Side-chain requirements of a minibinder against TsaE

The site addressed here combines a β-strand edge, whose backbone needs hydrogen-bond partners, with a neighbouring helix that mixes acidic, polar and aliphatic side chains. A binder has to accommodate these different chemistries on one surface. The target is the tRNA threonylcarbamoyladenosine biosynthesis protein TsaE from an unclassified member of the Parcubacteria group. Every structure and outcome described here is a computational prediction, not a measurement.

Target sequence: MKRAENNTNIRTRNAEETKKIAAEMGRKLLVDIQAGAVTGPVILALQGDLGAGKTTFVQGLASGLGIDARVTSPTFTIMQRYPIPGLNGSLYHIDCYRLEGGEQLDAIHFNDIVADSRSIIAIEWPERVGARVPRGAHTVKFREGRRDEREIEIDFS

Starting minibinder, 86 residues: MMKARLEGGKVYIHIVFEAKETGRYYVVTILDNNGIWNVYMEVIDAKKGEVKHDIELVDPDAKRATVEVFYAAGVILVWKASRDLN

Predicted structure:
């Protein structure tokens, strides 16, 4: 048996808190990678409706990884890549919202990206591509609360 | 054949490629700004023969454009070209 199953529930009051939580996660991940404590690719499958905080979370994650570029979700983009300062690796932000199925991921070399131990990958709308989401992905579920509140459930694989 | 330019915050791309099969093609455009990539995908239906296609994307910071054209749901690369922008 590997590690015990690990579920974390976080409530945030607004987008700024969501960014801060994600940034803390990004900073810890960067440290753990540099220390050799993390092996293999890191894959986050982000589930939730439009406006539930997924892109905000990716913005925070990028900030915690030391990425200075503005993380956006431009219209019609399927993927963005951001080199991570101080690492020989990249953050990939993949948005599957407009995909008809998982086969379209072949055109962006998805199998190579998810097989690279230096990749950190955030996938929005992973349900659109089903089994193409690797088994080792951590699931992050976003739900809207009252006003600007969000509930974030992280199921570590 | 590929022509590409950045003008007024928009990237304009004209490609010409040979389609060896009638069917659905996936046109993937990678706009590169010093290692930061914005990747776009569109689907076109084409007849066997010469295909001319225009791409217009808002991306004011792009430095280089690469276009890859795939057949068979993205499995078969049929054409690729890259150009520096302005």

In the starting model, binder strand 4 pairs with the target strand: Trp37 forms backbone hydrogen bonding with target Arg81, and Val39 with target Ile78 and Met79. Binder Tyr26, Met41, Phe70 and Ala73 lie against the target helix at Glu103, Gln104 and Ala107. Each variant places mutations in the working design, meaning the best binder so far, and is compared with it.

1. Val58Asp, in strand 5, leaves the score essentially unchanged. Neither valine nor aspartate keeps contact with the target, which may explain why the added charge is tolerated. A salt bridge appears elsewhere, between binder Arg24 and target Glu100, without evident benefit. Val58 is retained.

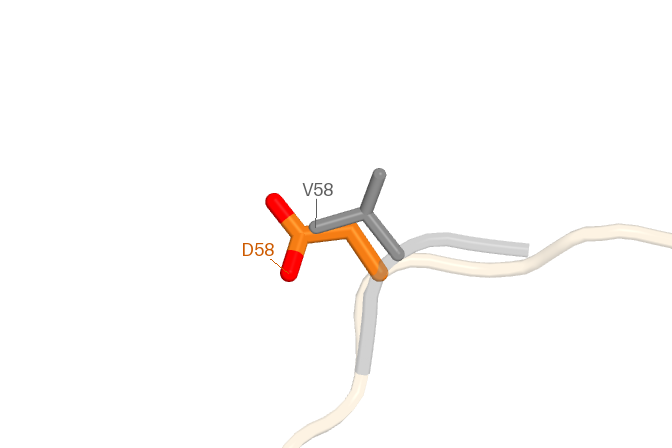
Val58Asp, with no target residue near enough to draw; close-ups show the old side chain in gray, the new one in orange and target residues in blue. Throughout, dashed lines are the polar contacts of just the one model drawn; only those that persist from model to model count as bonds in the text.

2. Asp61Tyr + Val75Thr, in a loop and strand 7 respectively, is superior by the score. Tyr61 grazes target Arg70, whereas the aspartate has no lasting partner. Thr75 settles against target Asp106, which valine only brushes. Threonine keeps valine's branched shape but exchanges a methyl for a hydroxyl, plausibly a better neighbour for a carboxylate. This variant alone cannot apportion the gain, and both mutations enter the working design.

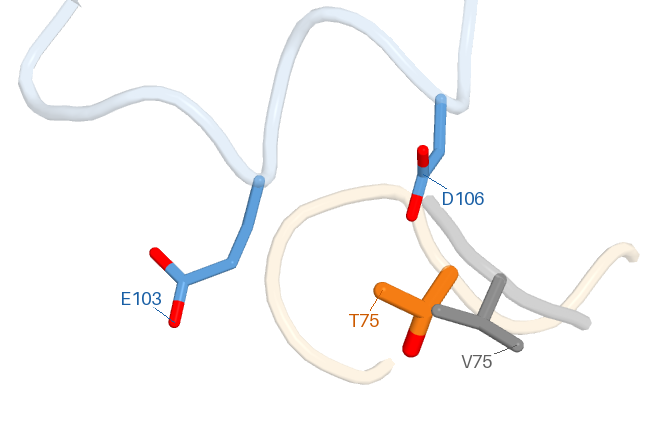
Val75Thr beside target Glu103 and Asp106.

3. Tyr61Asp, a reversion in the loop, has a neutral predicted effect. The marginal contact with target Arg70 disappears at no clear cost. Because Thr75 is now the only difference from the start, the preceding gain probably belongs to Val75Thr. The working design keeps Tyr61.

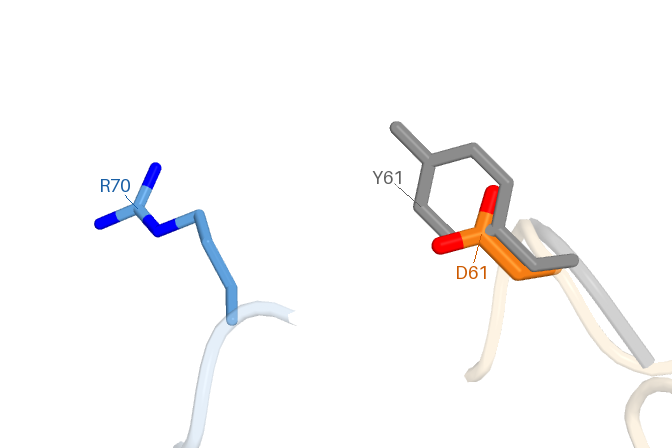
Tyr61Asp, shown with target Arg70.

4. For Trp79Phe, in strand 7, the predicted effect is positive. Neither ring engages the target persistently, but binder Val28 and Thr75 both gain packing against target Ala107. The benefit therefore appears indirect: the smaller aromatic group may let the sheet sit more closely against the helix. Phe79 is carried forward.

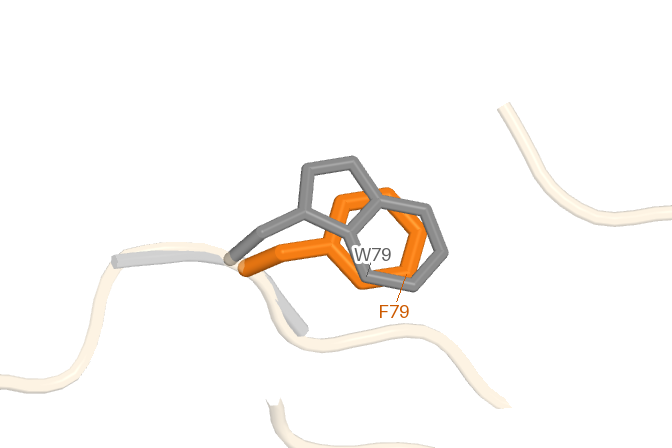
Trp79Phe, with no target residue within drawing range.

5. Arg24Lys, in strand 3, scores about level with the working design. Arginine forms a salt bridge with target Glu100, while the shorter lysine keeps the charge but holds no steady contact. As in variant 1, this ion pair seems to matter little, perhaps because water competes for both partners. Arg24 stays.

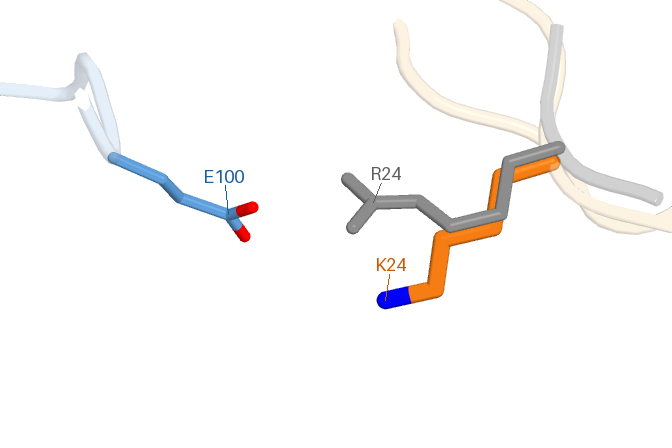
Arg24Lys and target Glu100.

6. Tyr61Lys is inferior by the score. In the current working design this loop tyrosine has no persistent target contact, and lysine gains none, so direct contacts do not explain the result. Elsewhere, binder Thr75 leaves target Ala107 and binder Ala73 meets target Glu103. A positive charge near target Arg70 may be unfavourable, which would fit the tolerance of both tyrosine and aspartate here. The mutation is not kept.

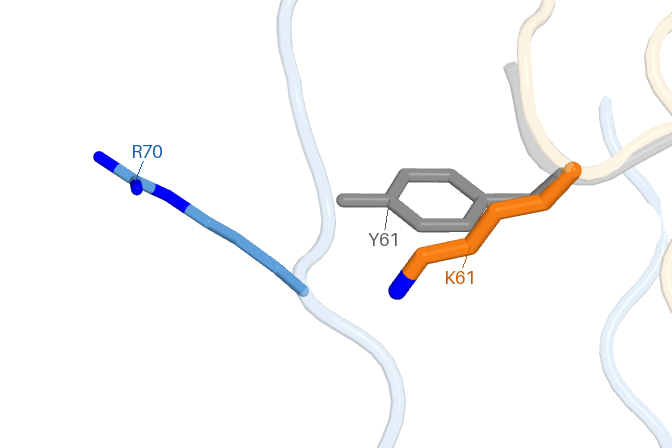
Tyr61Lys in relation to target Arg70.

7. Tyr26Gln + Thr75Arg, in strands 3 and 7, has a negative predicted effect. Tyr26 spans target Gln104 and Ala107, whereas glutamine reaches only Gln104. Arg75 merely skims target Asp106, despite their opposite charges, and gives up threonine's packing against Asp106 and Ala107. Binder Ala73 gains contact with target Glu103. Poorer coverage of Ala107 is a plausible cause, although the two mutations cannot be separated. Neither is adopted.

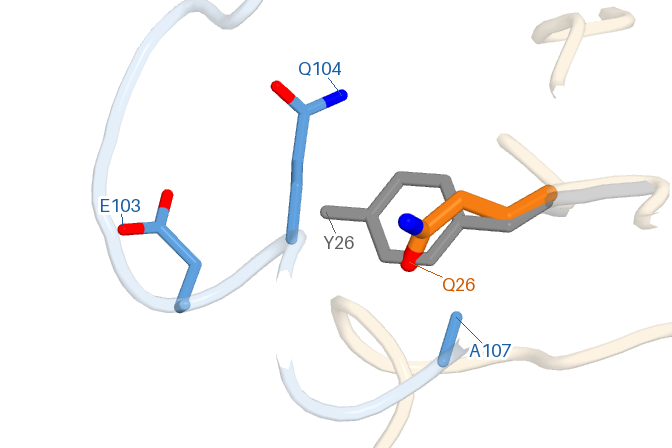
Tyr26Gln with target Glu103, Gln104 and Ala107.

8. Val39Leu + Glu68Gln, in strands 4 and 6, is far inferior by the score. The variant cannot be placed reliably on the target, so its contacts are unknown. In the working design, Val39 both pairs with and rests against target Ile78 and Met79, while Glu68 hydrogen-bonds to target His109. Leucine is larger and less strand-favouring than valine, and glutamine removes a charge; either change could be responsible. The working design stands.

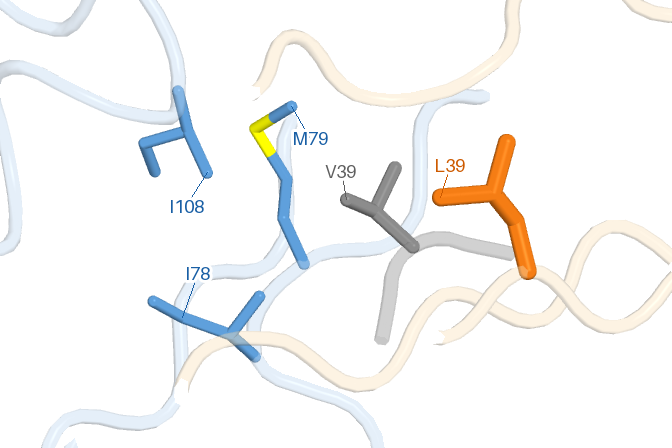
Val39Leu, superposed on the earlier design's pose, with target Ile78, Met79 and Ile108.

9. With Trp37Glu + Val39Arg, both in strand 4, the predicted effect is strongly negative. The backbone pairing survives, and Glu37 still lies against target Arg81. Arg39, however, packs against target Met79 and Ile108 instead of Ile78 and Met79. Binder Val28, Glu68 and Thr75 lose their contacts with target Ala107, His109 and Asp106, respectively. A long, charged side chain among aliphatic residues may push the sheet off the helix, though removing the indole could also contribute. Both mutations are dropped.

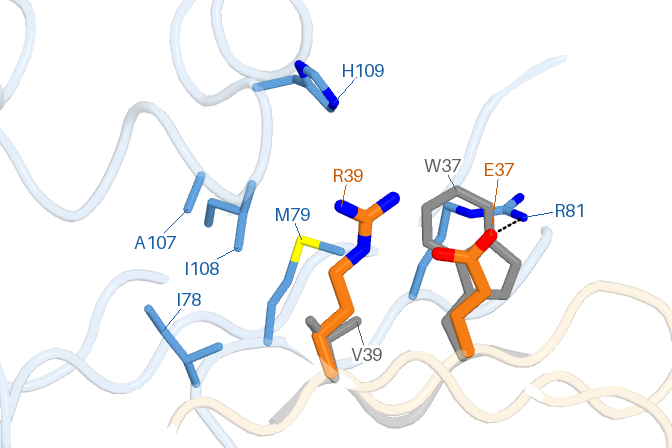
Trp37Glu + Val39Arg with target Ile78, Met79, Arg81, Ala107, Ile108 and His109.

10. Met41Val, in strand 4, proves inferior by the score. Valine touches the same target residues, Ile78 and Gln104, but the hydrogen bond from binder Glu68 to target His109 is lost, and binder Tyr26 picks up target Glu103. The longer, flexible methionine probably fills the space between the target's strand and helix better than a short, branched side chain. Met41 remains.

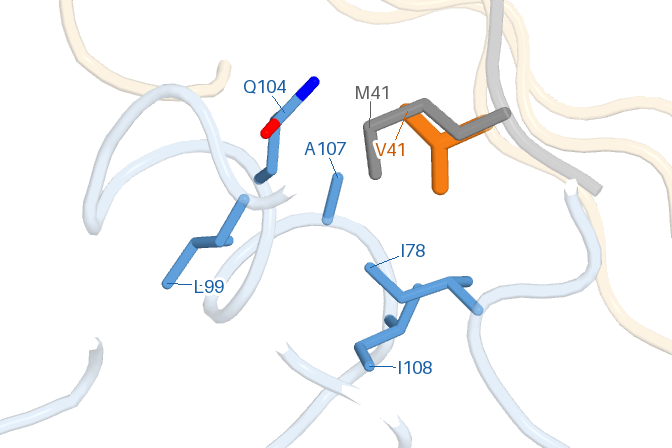
Met41Val among target Ile78, Leu99, Gln104, Ala107 and Ile108.

11. Tyr26Arg + Tyr61Arg, in strand 3 and a loop, has a large negative predicted effect. Arg26 retains target Gln104 but not Ala107, and Arg61 makes only glancing contact with target Arg70. Binder Thr75 also loses its packing against target Asp106 and Ala107. Loss of the ring over the helix, as in variant 7, and positive charge at position 61, as in variant 6, may both contribute. The tyrosines are kept.

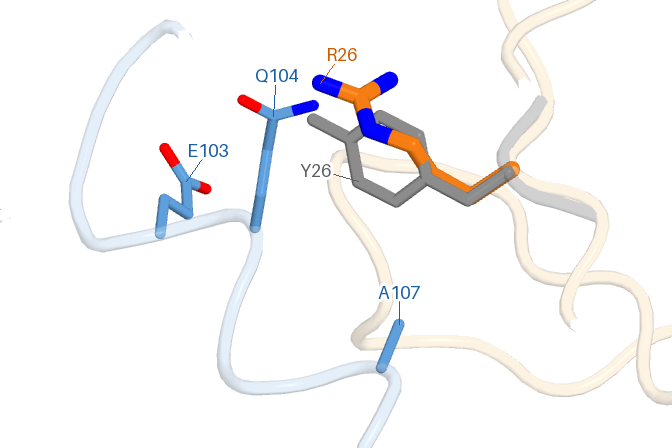
Tyr26Arg alongside target Glu103, Gln104 and Ala107.

12. Asn38Thr + Val39Phe, at adjacent positions in strand 4, is markedly inferior by the score. Thr38 touches target Gln80 but lacks asparagine's hydrogen bond to it. Phe39 preserves the backbone pairing, yet trades packing against target Ile78 for Ile108, as arginine does. Binder Tyr40 loses target Thr77, and binder Thr75 loses target Asp106 and Ala107, while binder Ala73 gains target Glu103. Even nonpolar bulk at position 39 may disturb the fit, but its effect is not isolated. The variant is set aside.

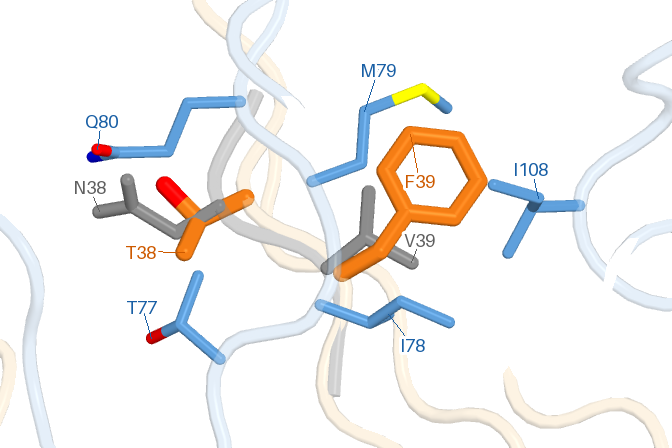
Asn38Thr + Val39Phe with target Thr77, Ile78, Met79, Gln80 and Ile108.

13. For Met41Glu + Ala73Glu, in strand 4 and a loop, the predicted effect is strongly negative. Glu41 still meets target Ile78 and Gln104, placing a carboxylate beside a hydrophobic side chain. Ala73 has no steady partner in the working design, whereas Glu73 brushes target Glu103 and Asp106. Binder Arg24 and Thr75 lose target Glu100 and Ala107, respectively. Desolvation of Glu41 and repulsion from the acidic helix are both reasonable explanations. Neither mutation is retained.

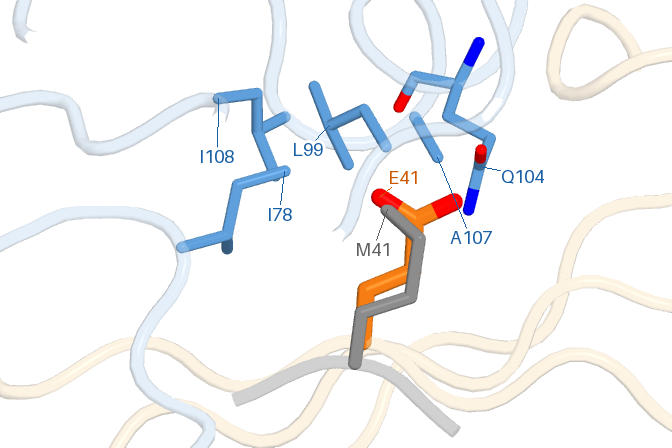
Met41Glu with target Ile78, Leu99, Gln104, Ala107 and Ile108.

14. Phe70Thr, in strand 6, makes no appreciable difference to the score. Threonine only just reaches target Ala107, against which the phenyl ring rests, and binder Thr75 also loses that residue. Binder Val28 gains packing against target Ile108, which may compensate. The ring seems dispensable, but the working design keeps Phe70.

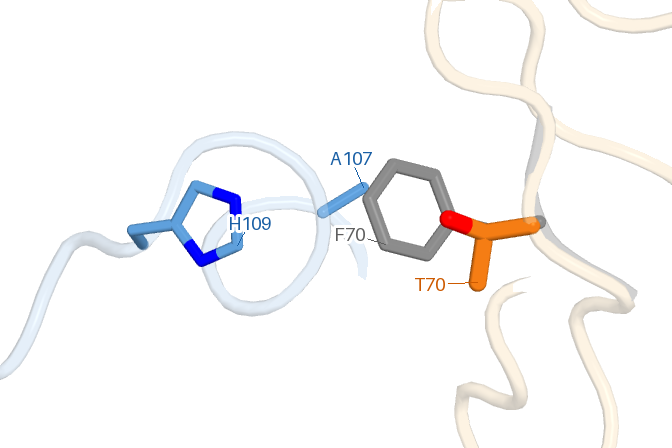
Phe70Thr near target Ala107 and His109.

15. Gly35Met + Tyr61Gln, both in loops, is far inferior by the score. The backbone hydrogen bond from Gly35 to target Arg81 gives way to light methionine contacts with target Arg81, Tyr82 and Pro83. Position 61 stays without a stable partner. Binder Thr75 loses target Asp106 and Ala107, and binder Ala73 gains target Glu103. Glycine may permit a loop conformation that methionine disfavours, although a contribution from Gln61 cannot be excluded. Neither mutation is carried forward.

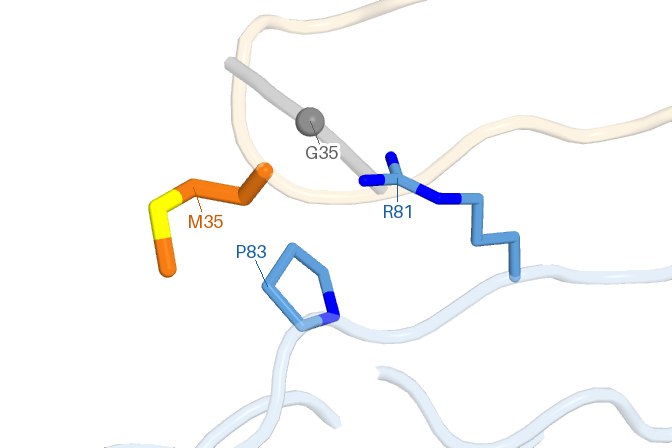
Gly35Met with target Arg81 and Pro83.

The best design overall is variant 4, which carries Asp61Tyr + Val75Thr + Trp79Phe. It is far superior to the starting design by the score, and its interface is predicted with confidence.

Final sequence: MMKARLEGGKVYIHIVFEAKETGRYYVVTILDNNGIWNVYMEVIDAKKGEVKHDIELVDPYAKRATVEVFYAAGTILVFKASRDLN

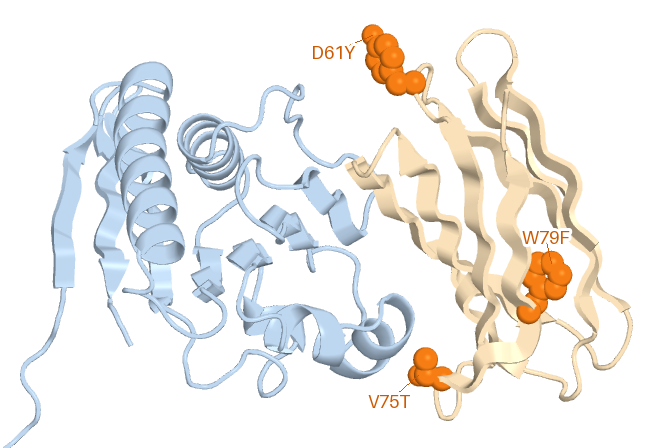
The final complex, with the target in pale blue, the binder in pale orange and side chains that differ from the start as orange spheres.

The predictions favour a binder that pairs strand 4 with target Ile78 to Arg81 while staying close to the helix around target Ala107. In and beside that strand, they favour glycine at binder position 35, a compact valine at 39 and a long, nonpolar methionine at 41, with Trp37 and the hydrogen-bonding Asn38 left in place. Facing the helix, they favour an aromatic residue at 26 and a small, polar threonine at 75, helped indirectly by phenylalanine at 79. The evidence for positions 26, 35, 37, 38 and 39, and for keeping Glu68, comes only from paired mutations and is less certain. Positions 24, 58 and 70 tolerate the substitutions tried. The features to avoid, on these predictions, are extra bulk at 35 or 39, a shortened or acidic side chain at 41, positive charge at 61, and long, charged side chains facing the target helix, even those that complement its acidity.